Biochemist: Which surface of the target does this antibody Fv cover? The target is a DUF1659 domain-containing protein from Bacillota.

Target sequence: MPVNAVALNSKLKFQFDGGIDENGKIVTKTKTYSKVKPTATNDDVYAVATSMASMQMLPLVSVRKIEEVELTQE

Starting Fv: VH: EVQLVESGGGVVQPGGSLRLSCAASGFTVDLHLMHWVRQAPGKGLEWVSVILPGTDEAYYADSVKGRFSISRDDSKNSLYLQMNSLRTEDTALYYCAKGGHVENRSTRLYYAYLDVWGQGTTVTVSS VL: QSVLTQPPSASGTPGQRVTISCSGSSSNSGFKAVNWYQQLPGTAPKLLIYSDNKRASGVPDRFSGSKSGTSASLAISGLQSEDEADYYCAALLEGGSFVFGGGTKLTVL

Co-folded model of the target and the binder:
């Protein structure tokens, strides 16, 4: 019985530079976007991410794509 | 060539509904911020709404929040504005606009702007 | 709350230099970048200046933008009759919405 992998929608997790707090500790701000199409190329996903970053007031630190796969058996 | 063509404008009564369309060519709508901007007769520009690429997340001007809904159909490479509970002050020429952006490499900030505009479609709300 | 204030009109004669101001309110801690749009009579707006001071493609170098603090300025040197138009500044607000200034009608005398 072969096991099938079905790609689910991805998430994009952003980290933005929130500066330094009163104790000198680096602050990061996180934003997550869900429901990113599983068929998008990494180049397309990054173009989407920089468009989204243009709507934010803080510098972009990193973008992570989080993929989810459902395993099933026929 | 990048082009935007709006349609679906018309005359409606207060309280009515109307759906505007914007057909895009020369680029993929789902990879860019897409905006609606309106201009009442003899008045300035008023930003209405934006939809983010890759998701259905959207932002609205306070004047239309709860009444208007922006969406897109990727298979038709088109943007839509569903306008409900229309008021006489919604009378305007409605433009579709494509968002552009640029990185400031020293700060890592990204800046947004509206780089391509359509010619608009007219909405008139009157009894 | 964040309102971009422009003079409602400006004028000049051919060859002059004209500036158009764009000011944020004092309750606005600043806007990230200012864009400028030109709207010729009876036409759709077009992007003129982005990122405070960068000219859009095809825009003559006699158009320039600047920003200092909460104030921005569009300058047009060597004024020509075809520059007669409405000019709008715009900025992204915190929370993801854009705002346009009220617009400046430029008359070339």
């Amino acid at each position: 019985m072969p096991v099938n992998a079905v790609a689910l929608n991805s998430k994009l997790k952003f980290q933005f530079d929130g500066g330094i707090d009163e104790n000198g500790k680096i602050v990061t701000k996180t934003k997550t976007y869900s429901k990113v199409k599983p068929t998008a190329t990494n180049d397309d996903v990054y173009a989407v991410a920089t468009s989204m970053a243009s709507m934010q007031m803080l510098p972009l630190v990193s973008v992570r794509k989080i993929e989810e796969v459902e395993l099933t058996q026929e | 060539e990048v082009q935007l063509v709006e349609s679906g404008g018309g005359v409606v009564q207060p309280g009515g509904s109307l759906r505007l369309s914007c057909a895009a060519s020369g680029f993929t709508v789902d990879l860019h911020l897409m905006h609606w901007v309106r201009q009442a007769p003899g008045k300035g520009l008023e930003w209405v709404s934006v939809i983010l690429p890759g998701t259905d997340e959207a932002y609205y001007a306070d004047s239309v929040k709860g009444r208007f809904s922006i969406s897109r159909d990727d298979s038709k490479n088109s943007l839509y504005l569903q306008m409900n509970s229309l008021r006489t002050e919604d009378t305007a020429l409605y433009y579709c606009a494509k968002g552009g952006h640029v990185e400031n490499r020293s700060t890592r900030l990204y800046y947004a702007y509206l780089d391509v505009w359509g010619q608009g479609t007219t909405v008139t709300v009157s009894s | 709350q964040s309102v971009l204030t422009q003079p409602p009109s400006a004028s000049g004669t051919p060859g002059q230099r004209v500036t158009i101001s764009c000011s944020g309110s004092s309750s606005n801690s600043g806007f990230k970048a200012v864009n400028w749009y030109q709207q010729l009579p009876g036409t759709a707006p077009k992007l003129l200046i982005y990122s405070d001071n960068k000219r859009a493609s095809g825009v003559p170098d006699r158009f320039s933008g600047s920003k200092s603090g909460t104030s921005a300025s569009l300058a047009i040197s060597g004024l020509q009759s075809e520059d007669e138009a409405d000019y709008y500044c715009a900025a992204l607000l915190e929370g993801g919405s854009f705002v346009f200034g009220g617009g400046t009608k430029l008359t070339v005398l």

Structural biologist: It covers a helix running from Asp44 to Met55, the loops on either side, and a strand carrying Tyr33. All structures and changes in binding here are computed, not measured. Numbering is sequential along each chain; H: and L: mark the antibody's heavy and light chains, and unprefixed residues are the target's.

Biochemist: What happens with H:Tyr59 to Val plus H:Leu109 to Tyr?

Structural biologist: Predicted binding is greatly reduced. In the template, our best design so far, H:Tyr59 rests against Met55, and H:Leu109 against Leu58 and Pro59. The variant has no reliable placement, and either substitution could be responsible.

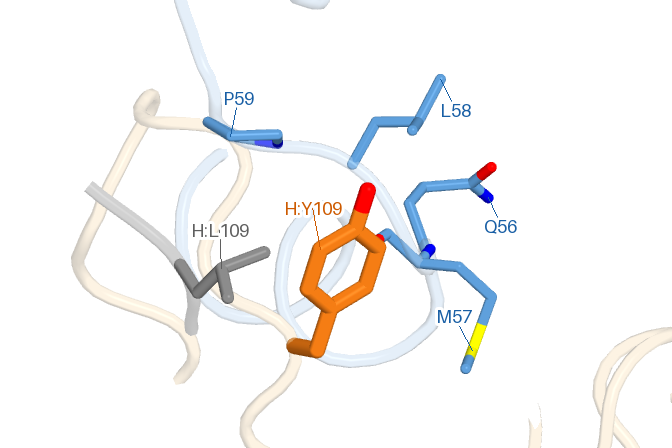
H:Leu109 to Tyr near Leu58 and Pro59, overlaid on the template's pose, with the old side chain gray, the new orange and target residues blue. Here and below, any dashes link polar atoms that lie close in one sampled model; the discussion ignores those that don't recur across predictions.

Biochemist: And H:His101 to Pro?

Structural biologist: It is far less likely to bind, by the model. This CDR-H3 histidine hydrogen-bonds to Thr50 and lies against Ser51 and Ser54. Proline cannot make that bond and constrains the backbone, which may explain why no convincing complex emerges.

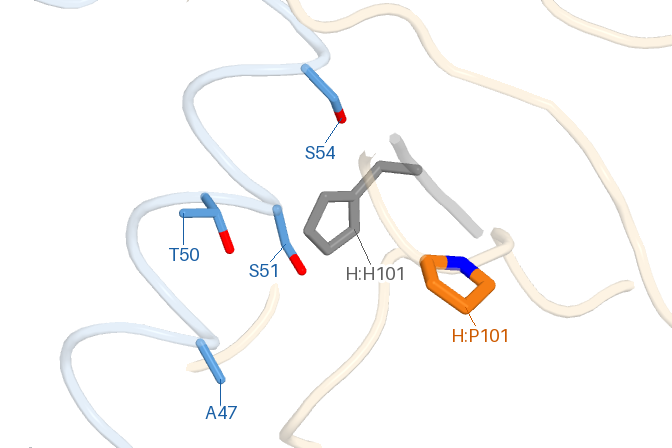
H:His101 to Pro near Thr50, Ser51 and Ser54, overlaid on the template's pose.

Biochemist: What about H:His101 to Gln?

Structural biologist: Predicted binding is much weaker, with no dependable pose. Glutamine can form hydrogen bonds, so polarity alone seems insufficient; the flat ring may matter.

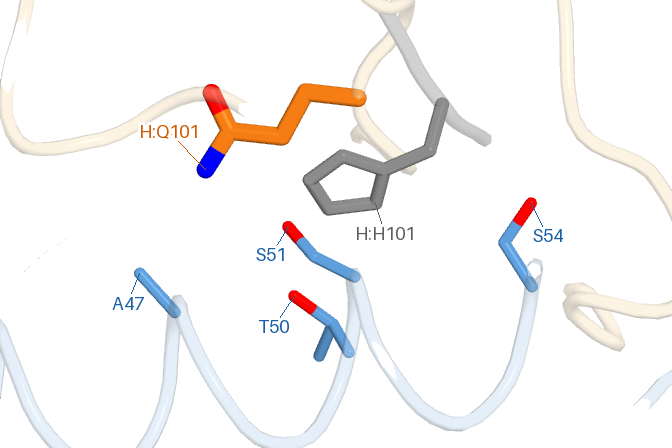
H:His101 to Gln beside Thr50, Ser51 and Ser54.

Biochemist: H:Tyr110 to Asn, with L:Leu92 to Asn?

Structural biologist: The pair is expected to hurt badly. H:Tyr110 covers Thr50, Ala53, Ser54 and Leu60, while L:Leu92 meets Met55. Small polar amides probably replace that packing poorly, though the variant's placement is too uncertain to tell.

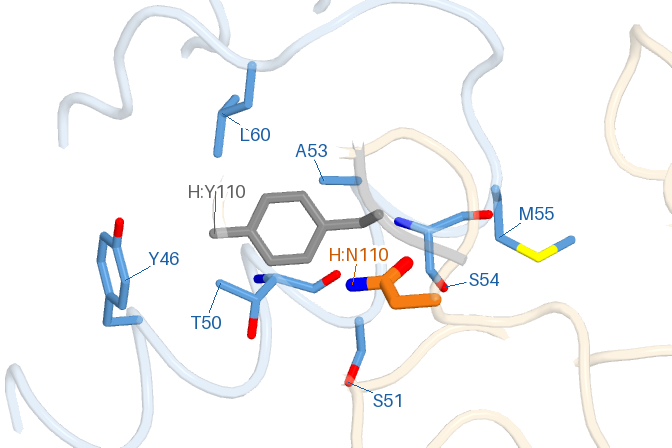
H:Tyr110 to Asn near Thr50, Ala53, Ser54 and Leu60, overlaid on the template's pose.

Biochemist: How does L:Leu93 to Gly fare?

Structural biologist: It underperforms severely in silico, without a credible pose. The leucine only grazes Met57, so contacts don't explain this. Glycine might loosen CDR-L3.

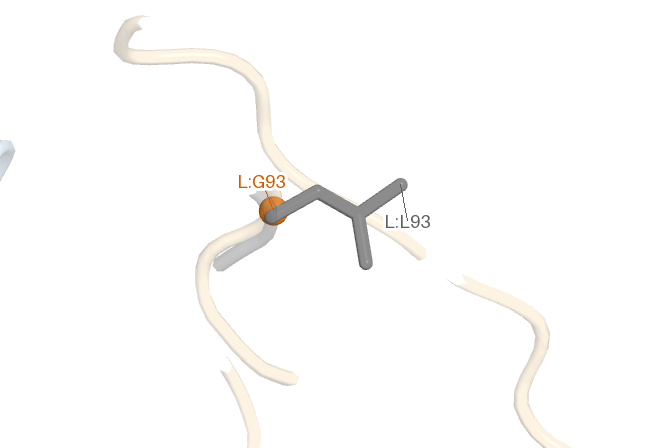
L:Leu93 to Gly, with no target residue close enough to draw.

Biochemist: Take H:Leu33 to Phe and L:Leu92 to Tyr.

Structural biologist: Predicted binding is sharply reduced. Both leucines touch Met55, and H:Leu33 also meets Ser51. No reliable complex emerges; perhaps one or both rings crowd the methionine.

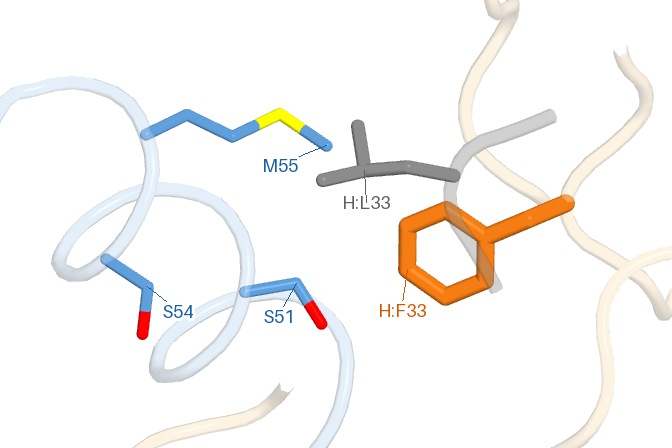
H:Leu33 to Phe beside Ser51, Ser54 and Met55.

Biochemist: H:Gly54 to Leu?

Structural biologist: Predicted binding is improved, and this becomes the template. The CDR-H2 glycine merely brushes Lys35, Val36 and Val48, whereas leucine settles against Asp44 and Val48. Filling that space apparently outweighs losing the salt bridge between H:Asp30 and Lys37.

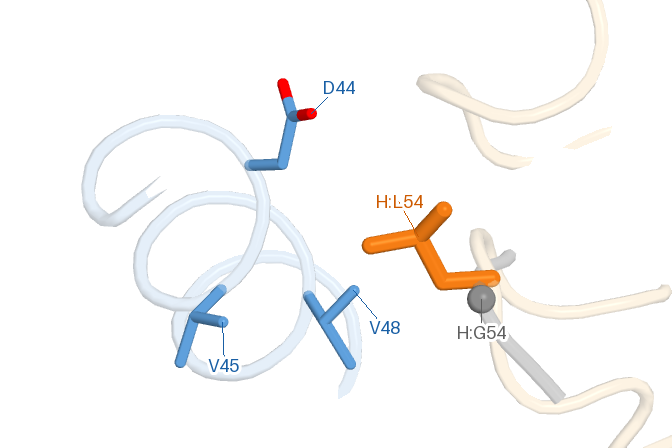
H:Gly54 to Leu beside Asp44, Val45 and Val48.

Biochemist: What of H:His101 to Tyr with L:Phe31 to Leu?

Structural biologist: Predicted binding is weaker. Tyrosine preserves histidine's packing and its bond to Thr50, consistent with a ring suiting that spot. But L:Leu31 gives up a slight touch on Met57, and L:Lys32 loses its bond to the Ser54 backbone. Either substitution may carry the cost.

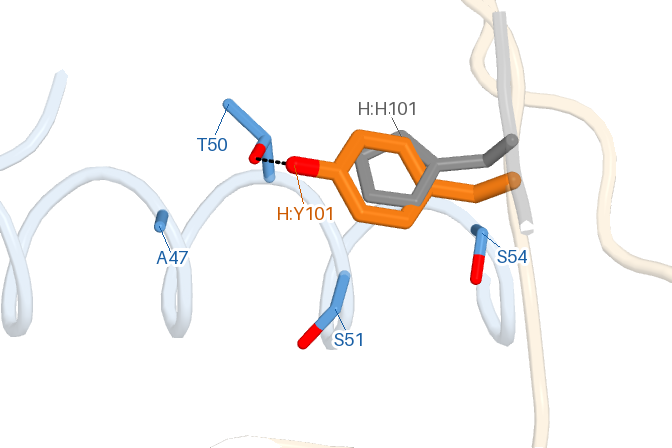
H:His101 to Tyr beside Thr50, Ser51 and Ser54.

Biochemist: And H:Tyr110 to Phe with L:Lys32 to Arg?

Structural biologist: Predicted binding is essentially unchanged, so the template stays. Phenylalanine covers the same residues, suggesting the hydroxyl is dispensable. Arginine loses lysine's contact with Met57 and its bonds to the backbone of Ala53, Ser54 and Gln56, so those may contribute little, unless the substitutions offset each other.

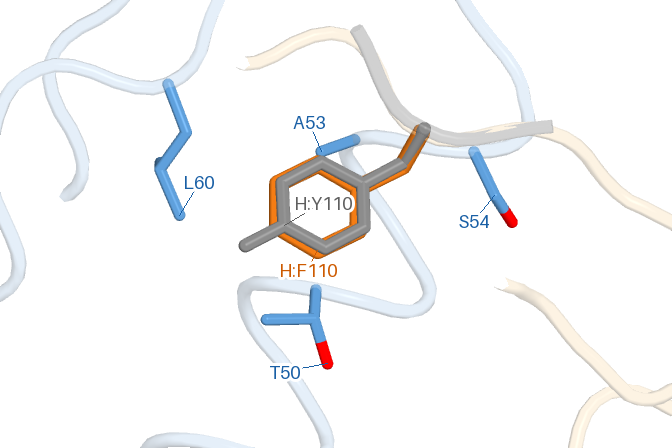
H:Tyr110 to Phe beside Thr50, Ala53, Ser54 and Leu60.

Biochemist: H:Glu57 to Ser, plus L:Gly96 to Tyr?

Structural biologist: That variant is much less likely to bind, by the model, and has no trustworthy pose. Serine cannot reproduce glutamate's salt bridge to Lys31 and may miss its hydrogen bond to Tyr33. Tyrosine adds bulk where glycine skims Met55. Their effects are inseparable here.

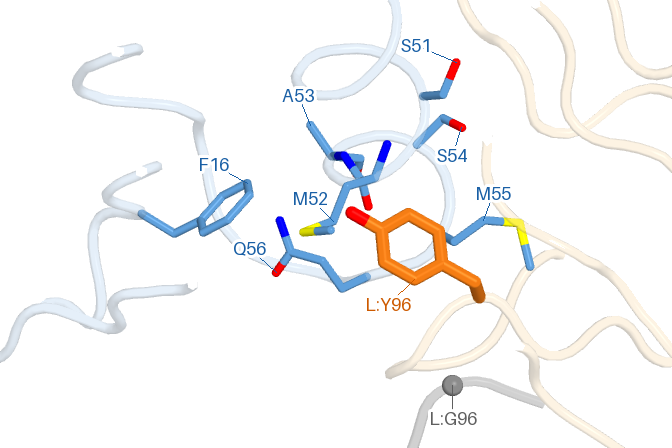
L:Gly96 to Tyr near Met52, Met55 and Gln56, overlaid on the template's pose.

Biochemist: How about H:His101 to Ser and L:Lys32 to Leu?

Structural biologist: It underperforms heavily in silico, with its placement unresolved. Serine lacks the ring that lies along the helix, and leucine's side chain cannot hydrogen-bond to the target's backbone. The earlier variants make me suspect the histidine's loss, without proving it.

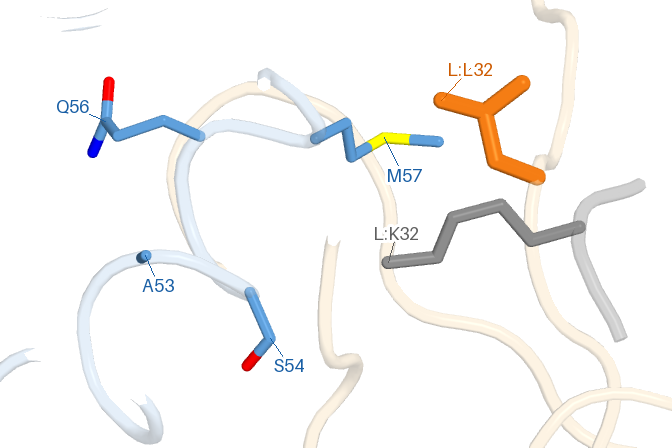
L:Lys32 to Leu beside Ala53, Ser54, Gln56 and Met57.

Biochemist: H:Leu109 to Met?

Structural biologist: Predicted binding is about the same, and the template is kept. Methionine, also hydrophobic, retains Leu58 and Pro59 and reaches Met57. The H:Asp30 salt bridge returns while H:Tyr59 leaves Met55, so gains and losses may cancel.

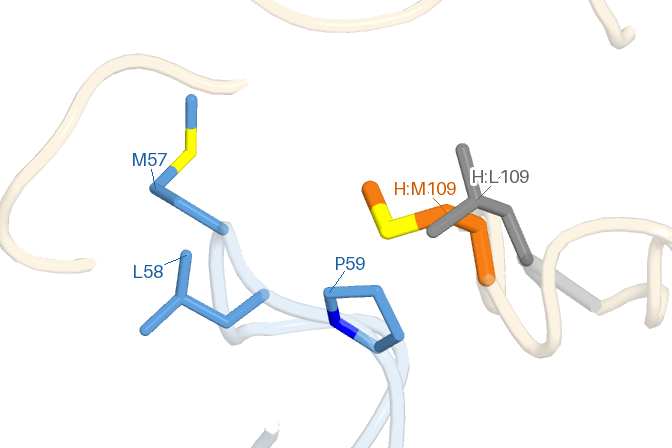
H:Leu109 to Met beside Met57, Leu58 and Pro59.

Biochemist: What does H:Val50 to Gln with L:Phe31 to Leu do?

Structural biologist: It is expected to hurt considerably. Glutamine, like valine, hardly reaches Met55, and L:Leu31 again misses Met57. Although the H:Asp30 salt bridge returns, H:Leu52 loses its packing with Met52, and H:His101 and H:Ala112 lose theirs with Ser54. The antibody may sit differently on the helix.

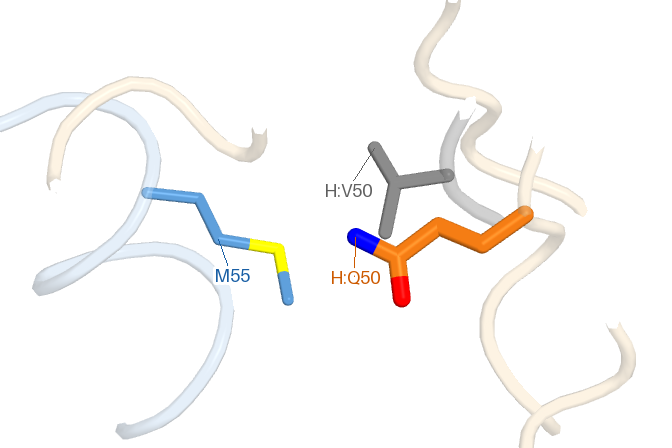
H:Val50 to Gln beside Met55.

Biochemist: And L:Leu93 to Ile?

Structural biologist: It performs on a par with the template in silico and is not adopted. Isoleucine also just grazes Met57, and H:Tyr59 gains a hydrogen bond to Gln56. Given the glycine result, a bulky side chain here may support the loop.

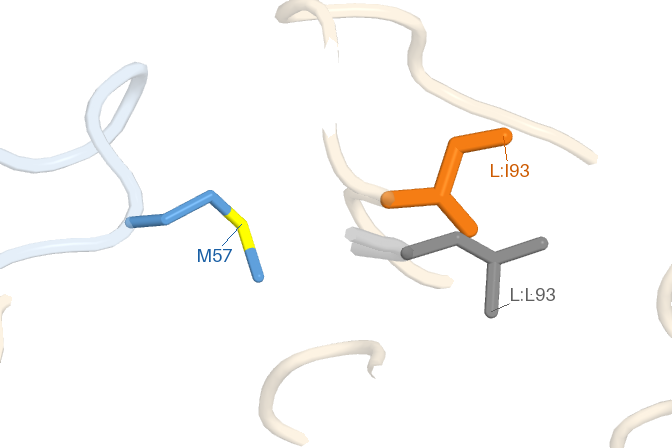
L:Leu93 to Ile beside Met57.

Biochemist: H:Leu31 to Asp, together with H:Glu57 to Met?

Structural biologist: Predicted binding is far weaker, with no settled pose. H:Leu31 lies against Asp44, which would probably repel an aspartate. Methionine also lacks glutamate's charge for Lys31. Either could account for it.

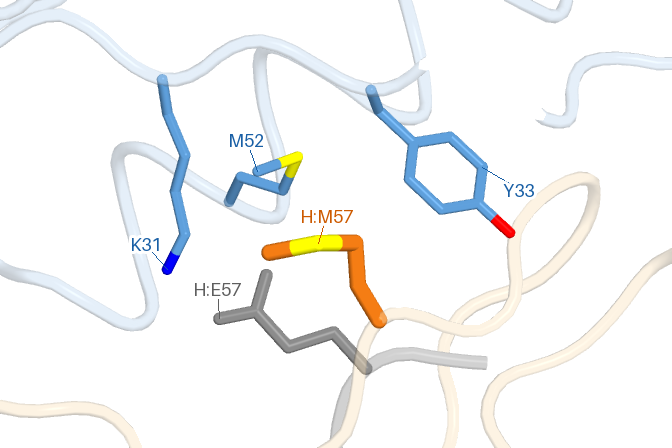
H:Glu57 to Met beside Lys31, Tyr33 and Met52.

Biochemist: What about H:Asp30 to Leu with L:Gly96 to Trp?

Structural biologist: This outperforms the template in silico and replaces it. H:Asp30 has no persistent contact, whereas leucine leans on Lys37. Where glycine skims Met55, tryptophan spreads across Tyr33, Met52, Met55 and Gln56, so there is evidently room for a ring. H:Leu31 gains Val48, and H:Leu54 gains Val36 and a backbone hydrogen bond with Lys37, while H:Tyr59 leaves Met55. Added hydrophobic burial is a plausible cause, but neither substitution can be credited alone.

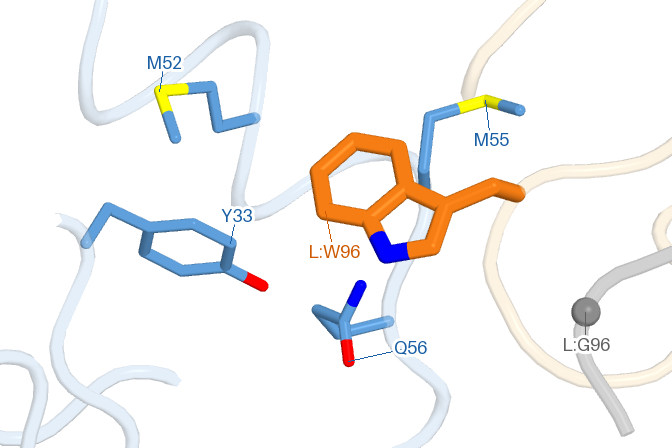
L:Gly96 to Trp beside Tyr33, Met52, Met55 and Gln56, with the old binder overlaid on the new pose.

Biochemist: And H:Leu54 to Met?

Structural biologist: Predicted binding is reduced. Methionine keeps Ala40, Val45 and Val48 and adds Asp44, but loses Val36 and the backbone bond with Lys37; H:Leu31 also slips off Val48. Branched leucine seems to fit this hollow better than a flexible, unbranched chain.

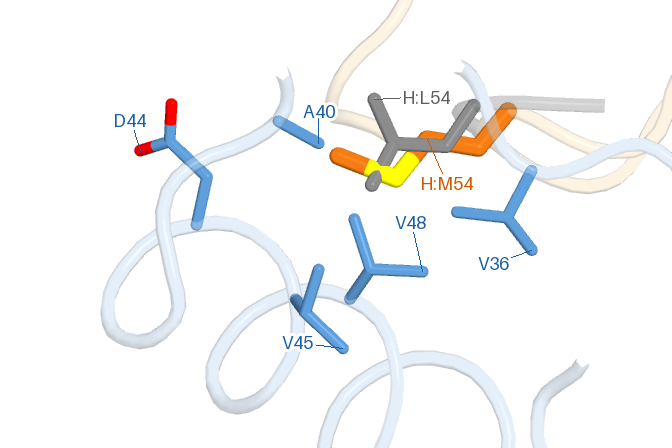
H:Leu54 to Met beside Val36, Ala40, Asp44, Val45 and Val48.

Biochemist: Which design comes out best overall?

Structural biologist: The one carrying H:Gly54 to Leu, H:Asp30 to Leu and L:Gly96 to Trp. Its predicted binding is much stronger than the starting design's, with moderate confidence in the interface.

Its sequence: VH: EVQLVESGGGVVQPGGSLRLSCAASGFTVLLHLMHWVRQAPGKGLEWVSVILPLTDEAYYADSVKGRFSISRDDSKNSLYLQMNSLRTEDTALYYCAKGGHVENRSTRLYYAYLDVWGQGTTVTVSS VL: QSVLTQPPSASGTPGQRVTISCSGSSSNSGFKAVNWYQQLPGTAPKLLIYSDNKRASGVPDRFSGSKSGTSASLAISGLQSEDEADYYCAALLEGWSFVFGGGTKLTVL

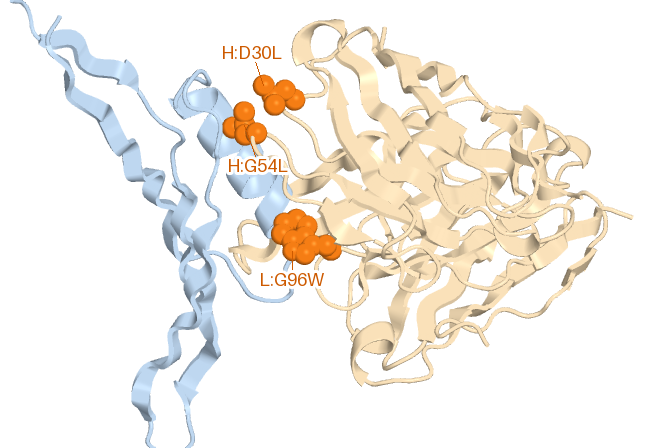
The final complex, with the target pale blue, the binder pale orange and side chains that differ from the start as orange spheres.

Biochemist: So what does this target want from a binder?

Structural biologist: The predictions favor hydrophobic coverage of the helix and its flanks. That means leucine at H:54 against Val36, Ala40, Val45 and Val48 and, as a pair, tryptophan at L:96 by Met52 and Met55 with leucine at H:30 by Lys37. They favor keeping H:His101 bonded to Thr50, an aromatic ring at H:110, leucine or methionine at H:109, and leucines at H:33 and L:92 around Met55.

They argue against proline or glutamine at H:101, glycine at L:93 and methionine at H:54. Less certainly, since the evidence comes from paired substitutions, avoid an acid facing Asp44, glutamine at H:50, rings at H:33 and L:92, and removing H:Glu57.